The target is an SCP-2 sterol transfer family protein from Brevibacillus. Its site combines exposed aromatic and aliphatic side chains on beta strands with a neighbouring loop rich in polar and acidic residues. Every structure and every effect on binding described here is computed, not measured.

Target sequence: MVVTIADSVRAFQQRLAAKTFLRTLTKGWERRIGLYIEDRDTGLMLSFSSDGCTLGEWPQEVQSDLLLSGRERDLVRLFSGDELSYLHARQSIRQTGALRDQLKLDALLRLTSLAGGGEAERPSPAVRDIS

The binder is a nanobody, with starting sequence: EVQLVESGGGVVQPGGSLRLSCAASGSISSFREIAWYRQAPGKQRELVALILPGNLIHSADSVKGRFTISRVNAKDTVYLQMNSLRPEDTALYYCYMSRRESGRIVEYWGQGTLVTVSS

Predicted complex (target, then binder):
């Protein structure tokens, strides 16, 4: 089974919800993060609010607050919860938008990592699959 | 080869509006990125607004909610509607388009149109 961006973001959503102290970082932070998938020429919108985040289609002409552009594989890795995968993917992803928003997203992605600051990462689910 | 010509700049009071136009000498339907950039005196050129394939739009935080980028492919023209103008919006505004040609990214820039926001 190929891990999709939706699968990876769902896992991230679950990790974010499990760490209730991170709600102070999302409190009052309402942002639309555009995820542009360069190898498919399509986009998704990750919307943050005080209660966490949701992923959906990017409505035409709705402006994003922060744009993350890259290949699908790198966007999947960005939300994987593995710190080394995140750092590698981040080098391949172009970020456009206010630095303050970039830093907050980075904090949310790193503080929800699976290994809790140095524990050996378990492999991401990567199984043979359909599309 | 495509040429881009901006127009619509001028002097306007704070709170005012302007609409910039960028006319292309050829079809714009093949461009992957279409954008407006600006450069204020003493500052680096910065992205103002961007259209990606599928009409996906991003705007710089400093202009979000005030500026709107749009395109009309039938006219080979790109627009920037600027509302609620502030003195810090004073800059030379450039039209930008890019696409892949012969295996590489080719960028096209206009010459710029000046916007001055002052009392």

Residues are numbered sequentially along each chain, not by an antibody scheme. At the outset, CDR2 makes most of the contacts. Binder L52, P53 and L56 gather around target Y36, while binder I57, H58 and S59 hydrogen bond to the target loop at Q63 and S64. In CDR1, E33 forms a salt bridge with target R94. Each step modifies the parent sequence, meaning the best design so far.

The first step makes G54R and L56W in CDR2, and predicted affinity increases. The leucine touched target Y36 and W58. The larger tryptophan keeps both, reaches T42 and G43, and hydrogen bonds to the W58 backbone. Where glycine only grazed target Q60, the arginine bonds to it through its main chain and also bonds to the backbone of target D41. Either substitution could account for the gain, and both enter the parent sequence.

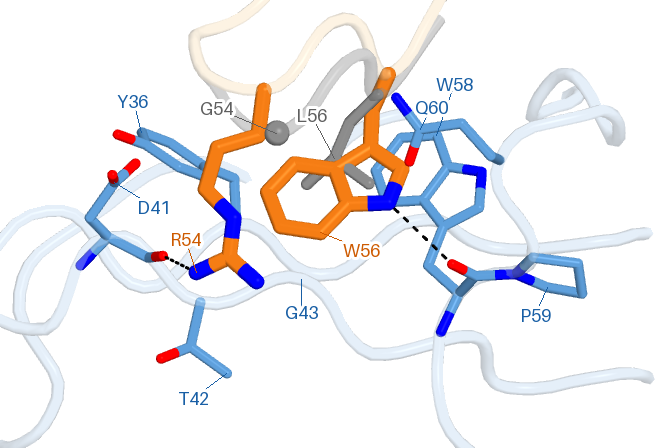
L56W and G54R near target Y36, D41, W58 and Q60, with old side chains gray, new ones orange and target residues blue. Throughout, dashed lines are the polar contacts of just the one model drawn; the text follows the consensus of the predictions, so the two can differ.

The binder is next changed by R32G in CDR1 and I57W in CDR2, and predicted binding is impaired. Binder R32 lay against target Y36 and paired with E38, whereas glycine makes no lasting contact. The tryptophan reproduces the isoleucine's contacts with target Q63 and S64, so the missing arginine is the likelier cause.

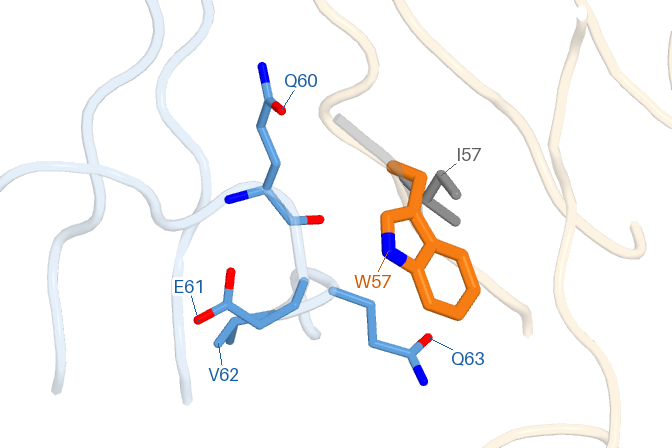
I57W beside target Q60 through Q63.

Were the binder to take on R32K, the expected result would be improved binding. Lysine stays against target Y36 but gives up the E38 salt bridge, while binder E33 gains one with target R128. This exchange does not clearly explain the benefit. K32 is carried forward.

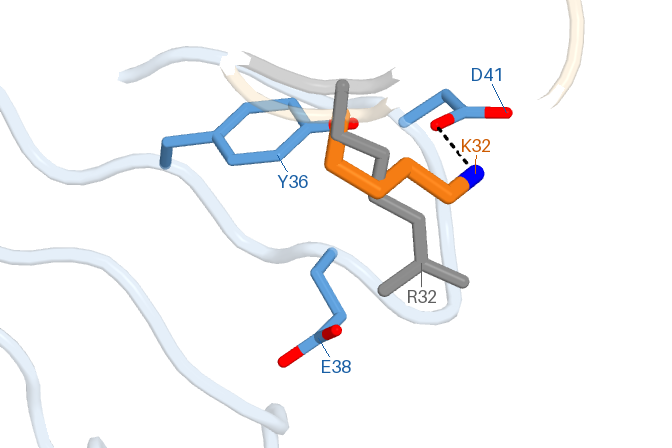
R32K with target Y36, E38 and D41.

With R54K included, the binder is predicted to track the parent sequence closely. Lysine preserves the hydrogen bonds to target D41 and Q60, suggesting that either long, positive side chain suits this spot beside an aspartate. The parent sequence keeps R54.

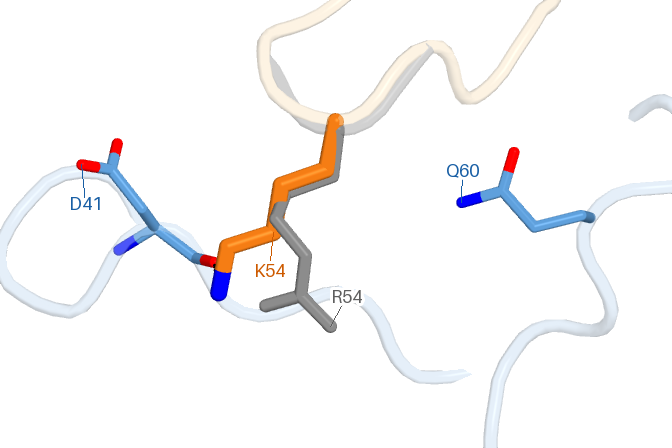
R54K with target D41 and Q60.

The binder with K32S, P53L and W56V is expected to bind far less avidly than the parent sequence. All three original residues touched target Y36, so together the substitutions may dismantle the packing around that ring. No reliable bound arrangement emerges to confirm this.

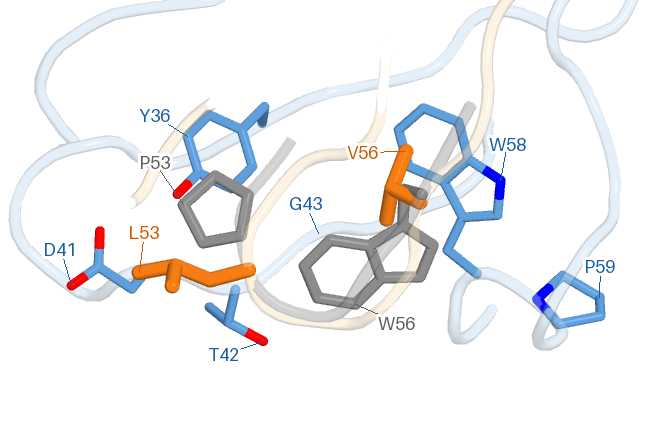
W56V and P53L near target Y36, T42, G43 and W58.

Calculations indicate that S59T in CDR2 with Y96G in CDR3 is about neutral toward complex formation. Threonine, which shares serine's hydroxyl group, maintains the hydrogen bonds to target Q63. Removing the tyrosine costs a hydrogen bond to target R128, which therefore seems dispensable. Neither substitution is kept.

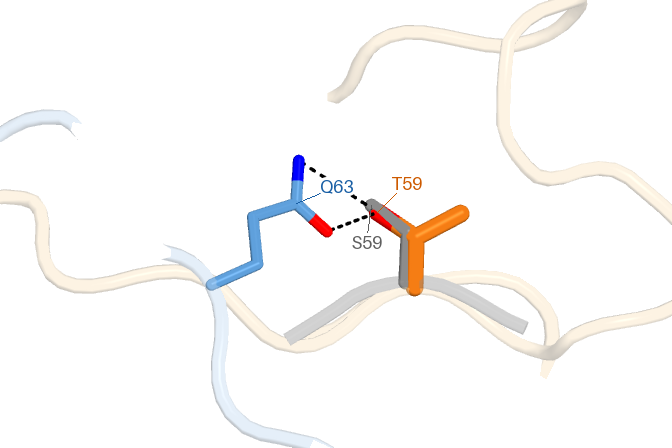
S59T beside target Q63.

For the variant with N55R and I57T, predicted affinity decreases. Binder position 55 only brushes target Q60 before and after. Threonine retains the main-chain bond to target S64 but loses isoleucine's packing against Q63, and the backbone bond from binder S59 to that glutamine also disappears. A small polar residue may support this loop less well.

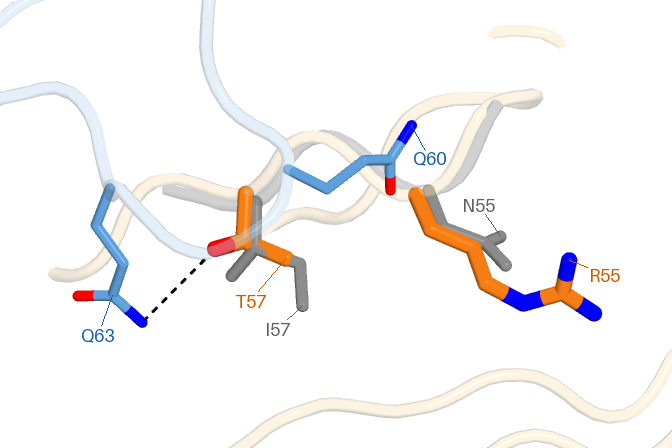
I57T and N55R with target Q60 and Q63.

The next step makes R100K in CDR3, and what follows is weaker predicted binding. The arginine formed a salt bridge with target E38, despite lying near the positive R71 and R94 of the target. Lysine finds no stable partner, perhaps because it is shorter and lacks arginine's broad guanidinium group. The parent sequence is unchanged.

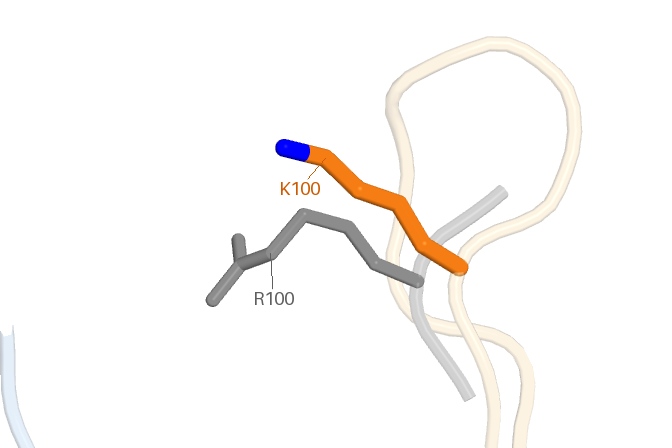
R100K, with the old binder laid onto the new pose and no target residue near enough to draw.

Were the binder to adopt I34L, I57L and R100K together, the modelled result would be better binding. Binder position 34, in CDR1, has no steady target contact either way, and K100 again makes none. Leucine 57, however, lies along target E61, V62 and Q63 and adds a main-chain hydrogen bond with V62, while binder N55 now bonds to target E61.

Leucine branches farther from the backbone than isoleucine, which may let the two chains fit more closely. Since R100K alone was unfavorable, I57L is the plausible source of the gain, though an indirect effect of I34L is possible. All three substitutions join the parent sequence.

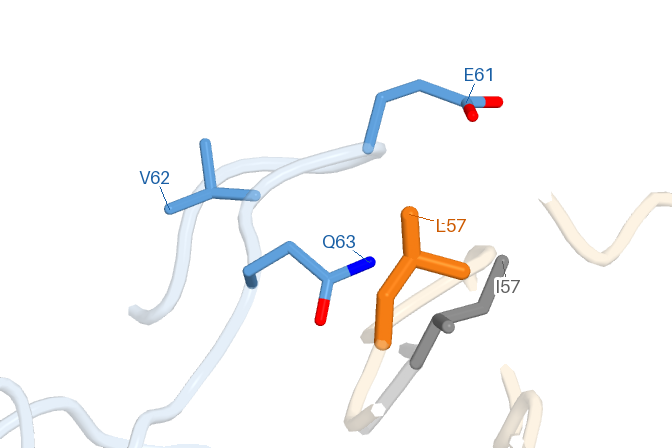
I57L against target E61, V62 and Q63.

As long as K32Y, L50Y and H58Q are all included, the binder is predicted to fall far short of the parent sequence. In the parent, K32 pairs with target D41, L50 touches target L67, and H58 bonds to target S64 while resting against D65 and T96. The variant cannot be placed with confidence, so the effects of lost charge, added bulk and a missing ring cannot be separated.

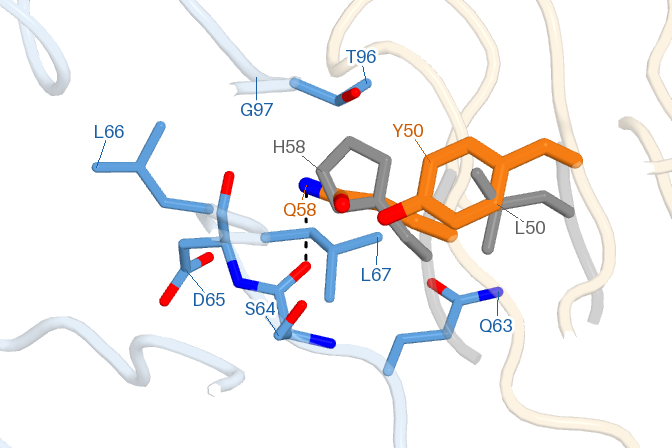
H58Q and L50Y near target S64, D65, L67 and T96.

With R54Q and L57N, the binder is expected to bind much less avidly. Glutamine 54 still reaches target Q60, through a backbone hydrogen bond. Asparagine 57 gains a bond to the backbone of that same residue but lets go of target E61 and V62, and binder N55 loses its hold on E61 too. The new polar contacts seem a poor trade for leucine's fit along the loop.

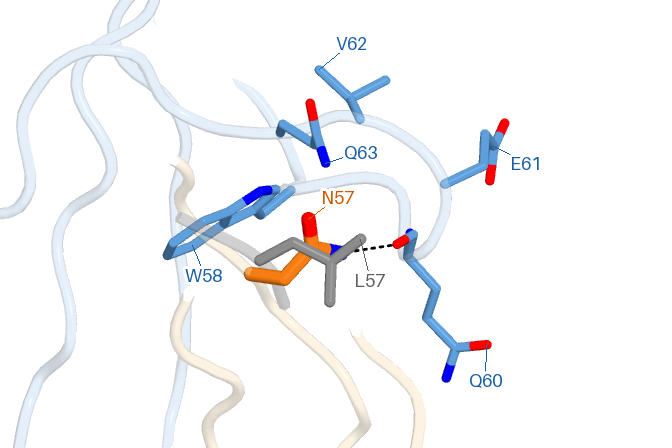
L57N with target W58 and Q60 through Q63.

Calculations indicate that N55D with L57R strongly disfavors complex formation. Arginine behaves much as asparagine did at position 57, bonding to the target Q60 backbone and abandoning E61 and V62. Aspartate 55 loses the hydrogen bonds to target E61, whose negative charge may repel it.

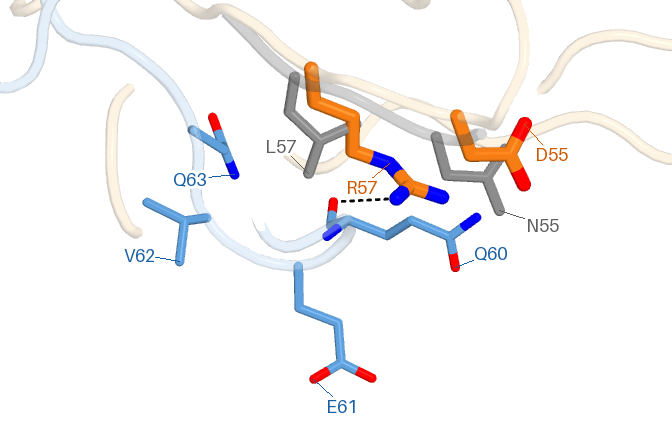
L57R and N55D beside target Q60 through Q63.

The predicted affinity of the E33S, L52I and S59R variant drops sharply. The original residues supplied the salt bridge to target R94, packing against target Y36, W58 and L67, and hydrogen bonds to target Q63, respectively. With no trustworthy model of the new complex, it is unclear which change matters most.

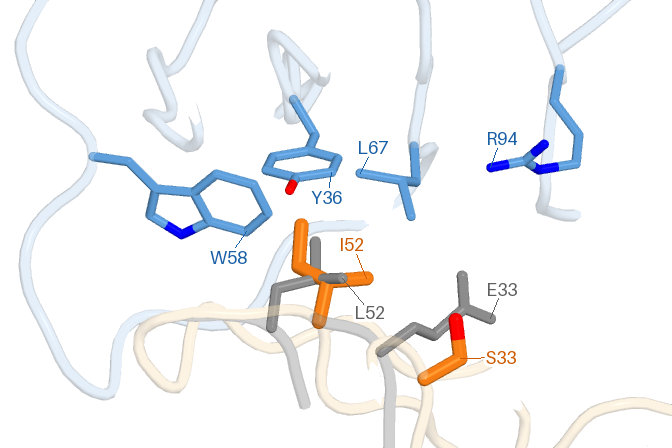
L52I and E33S with target Y36, W58, L67 and R94.

The binder is then changed by E33K and W56V, and modelled binding suffers. Reversing the charge at position 33 removes the salt bridge to target R94. Valine still touches target Y36 and W58, but it misses T42 and G43 and has no ring nitrogen to donate a hydrogen bond. Both losses may contribute.

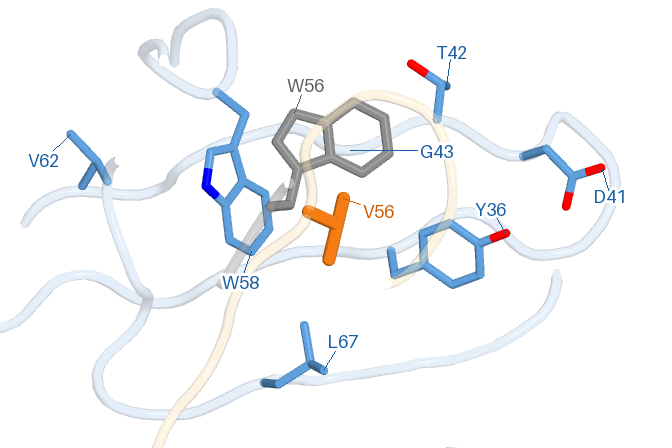
W56V near target Y36, T42, G43 and W58.

Were the binder to take on H58T alone, the predicted result would be a large loss of binding. Threonine keeps a hydrogen bond to target S64 and touches L67, but loses histidine's bond to the S64 backbone and its packing against target D65 and T96. The imidazole ring apparently offers a reach and a flat surface that a short hydroxyl side chain cannot replace.

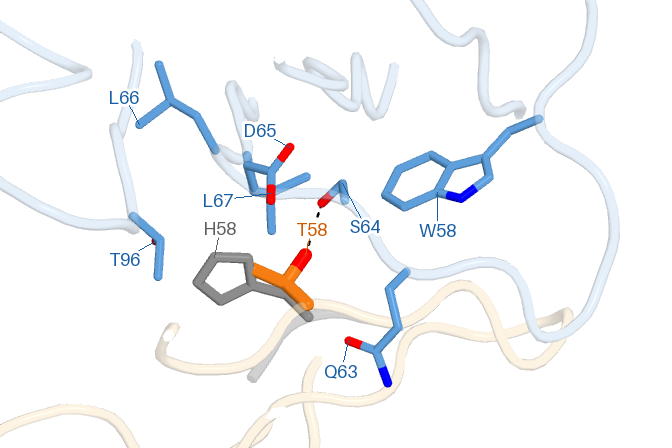
H58T among target S64, D65, L67 and T96.

With L50S, L52R and L57H included, the binder is expected to underperform the parent sequence by a wide margin. The three leucines covered target Y36, W58, L67 and the loop from E61 to Q63. Polar or charged replacements probably suit this packing poorly, although no dependable bound structure is available to show it.

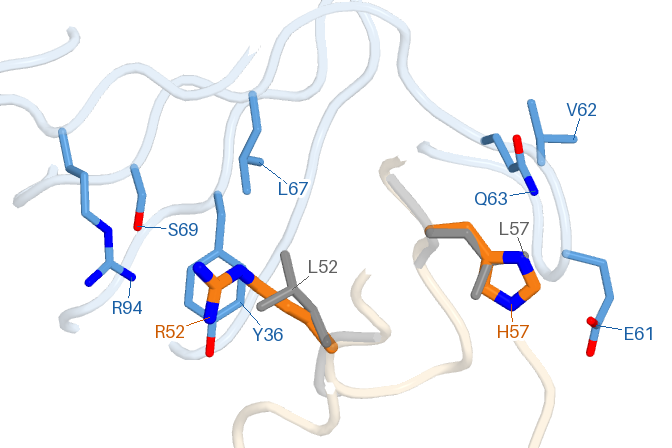
L57H and L52R near target Y36, V62, Q63 and L67.

The best design overall carries R32K, I34L, G54R, L56W, I57L and R100K. It is predicted to bind far better than the starting nanobody, and its interface is modelled with confidence.

Final sequence: EVQLVESGGGVVQPGGSLRLSCAASGSISSFKELAWYRQAPGKQRELVALILPRNWLHSADSVKGRFTISRVNAKDTVYLQMNSLRPEDTALYYCYMSRKESGRIVEYWGQGTLVTVSS

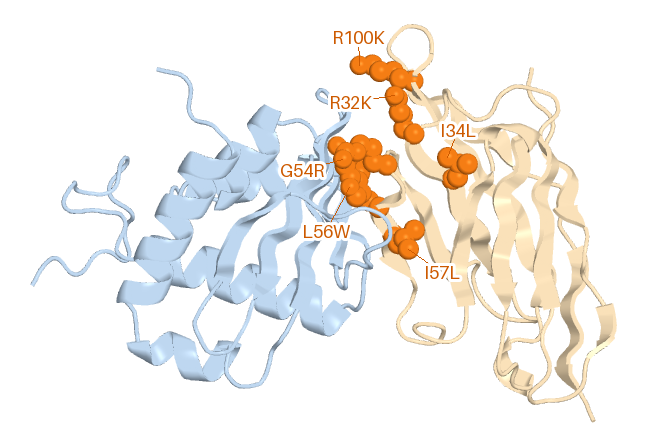
The final complex, with the target pale blue, the binder pale orange and side chains that differ from the start as orange spheres.

The predictions favor a binder whose CDR2 carries the interface. Against target Y36, W58 and L67, they favor hydrophobic residues: leucines at 50 and 52, proline at 53 and a large aromatic, tryptophan, at 56. Along the target loop from E61 to D65, they favor main-chain pairing supported by asparagine at 55, leucine at 57, histidine at 58 and serine or threonine at 59. Of these, only the histidine is tested in isolation, so the others are inferences from combined substitutions.

Around this core, the models favor lysine at binder position 32 and arginine or lysine at 54, both near target D41, and glutamate at 33 opposite target R94. They argue against shrinking binder W56 or H58, putting polar or charged residues in place of the CDR2 leucines, and setting like charges against target E61 or R94.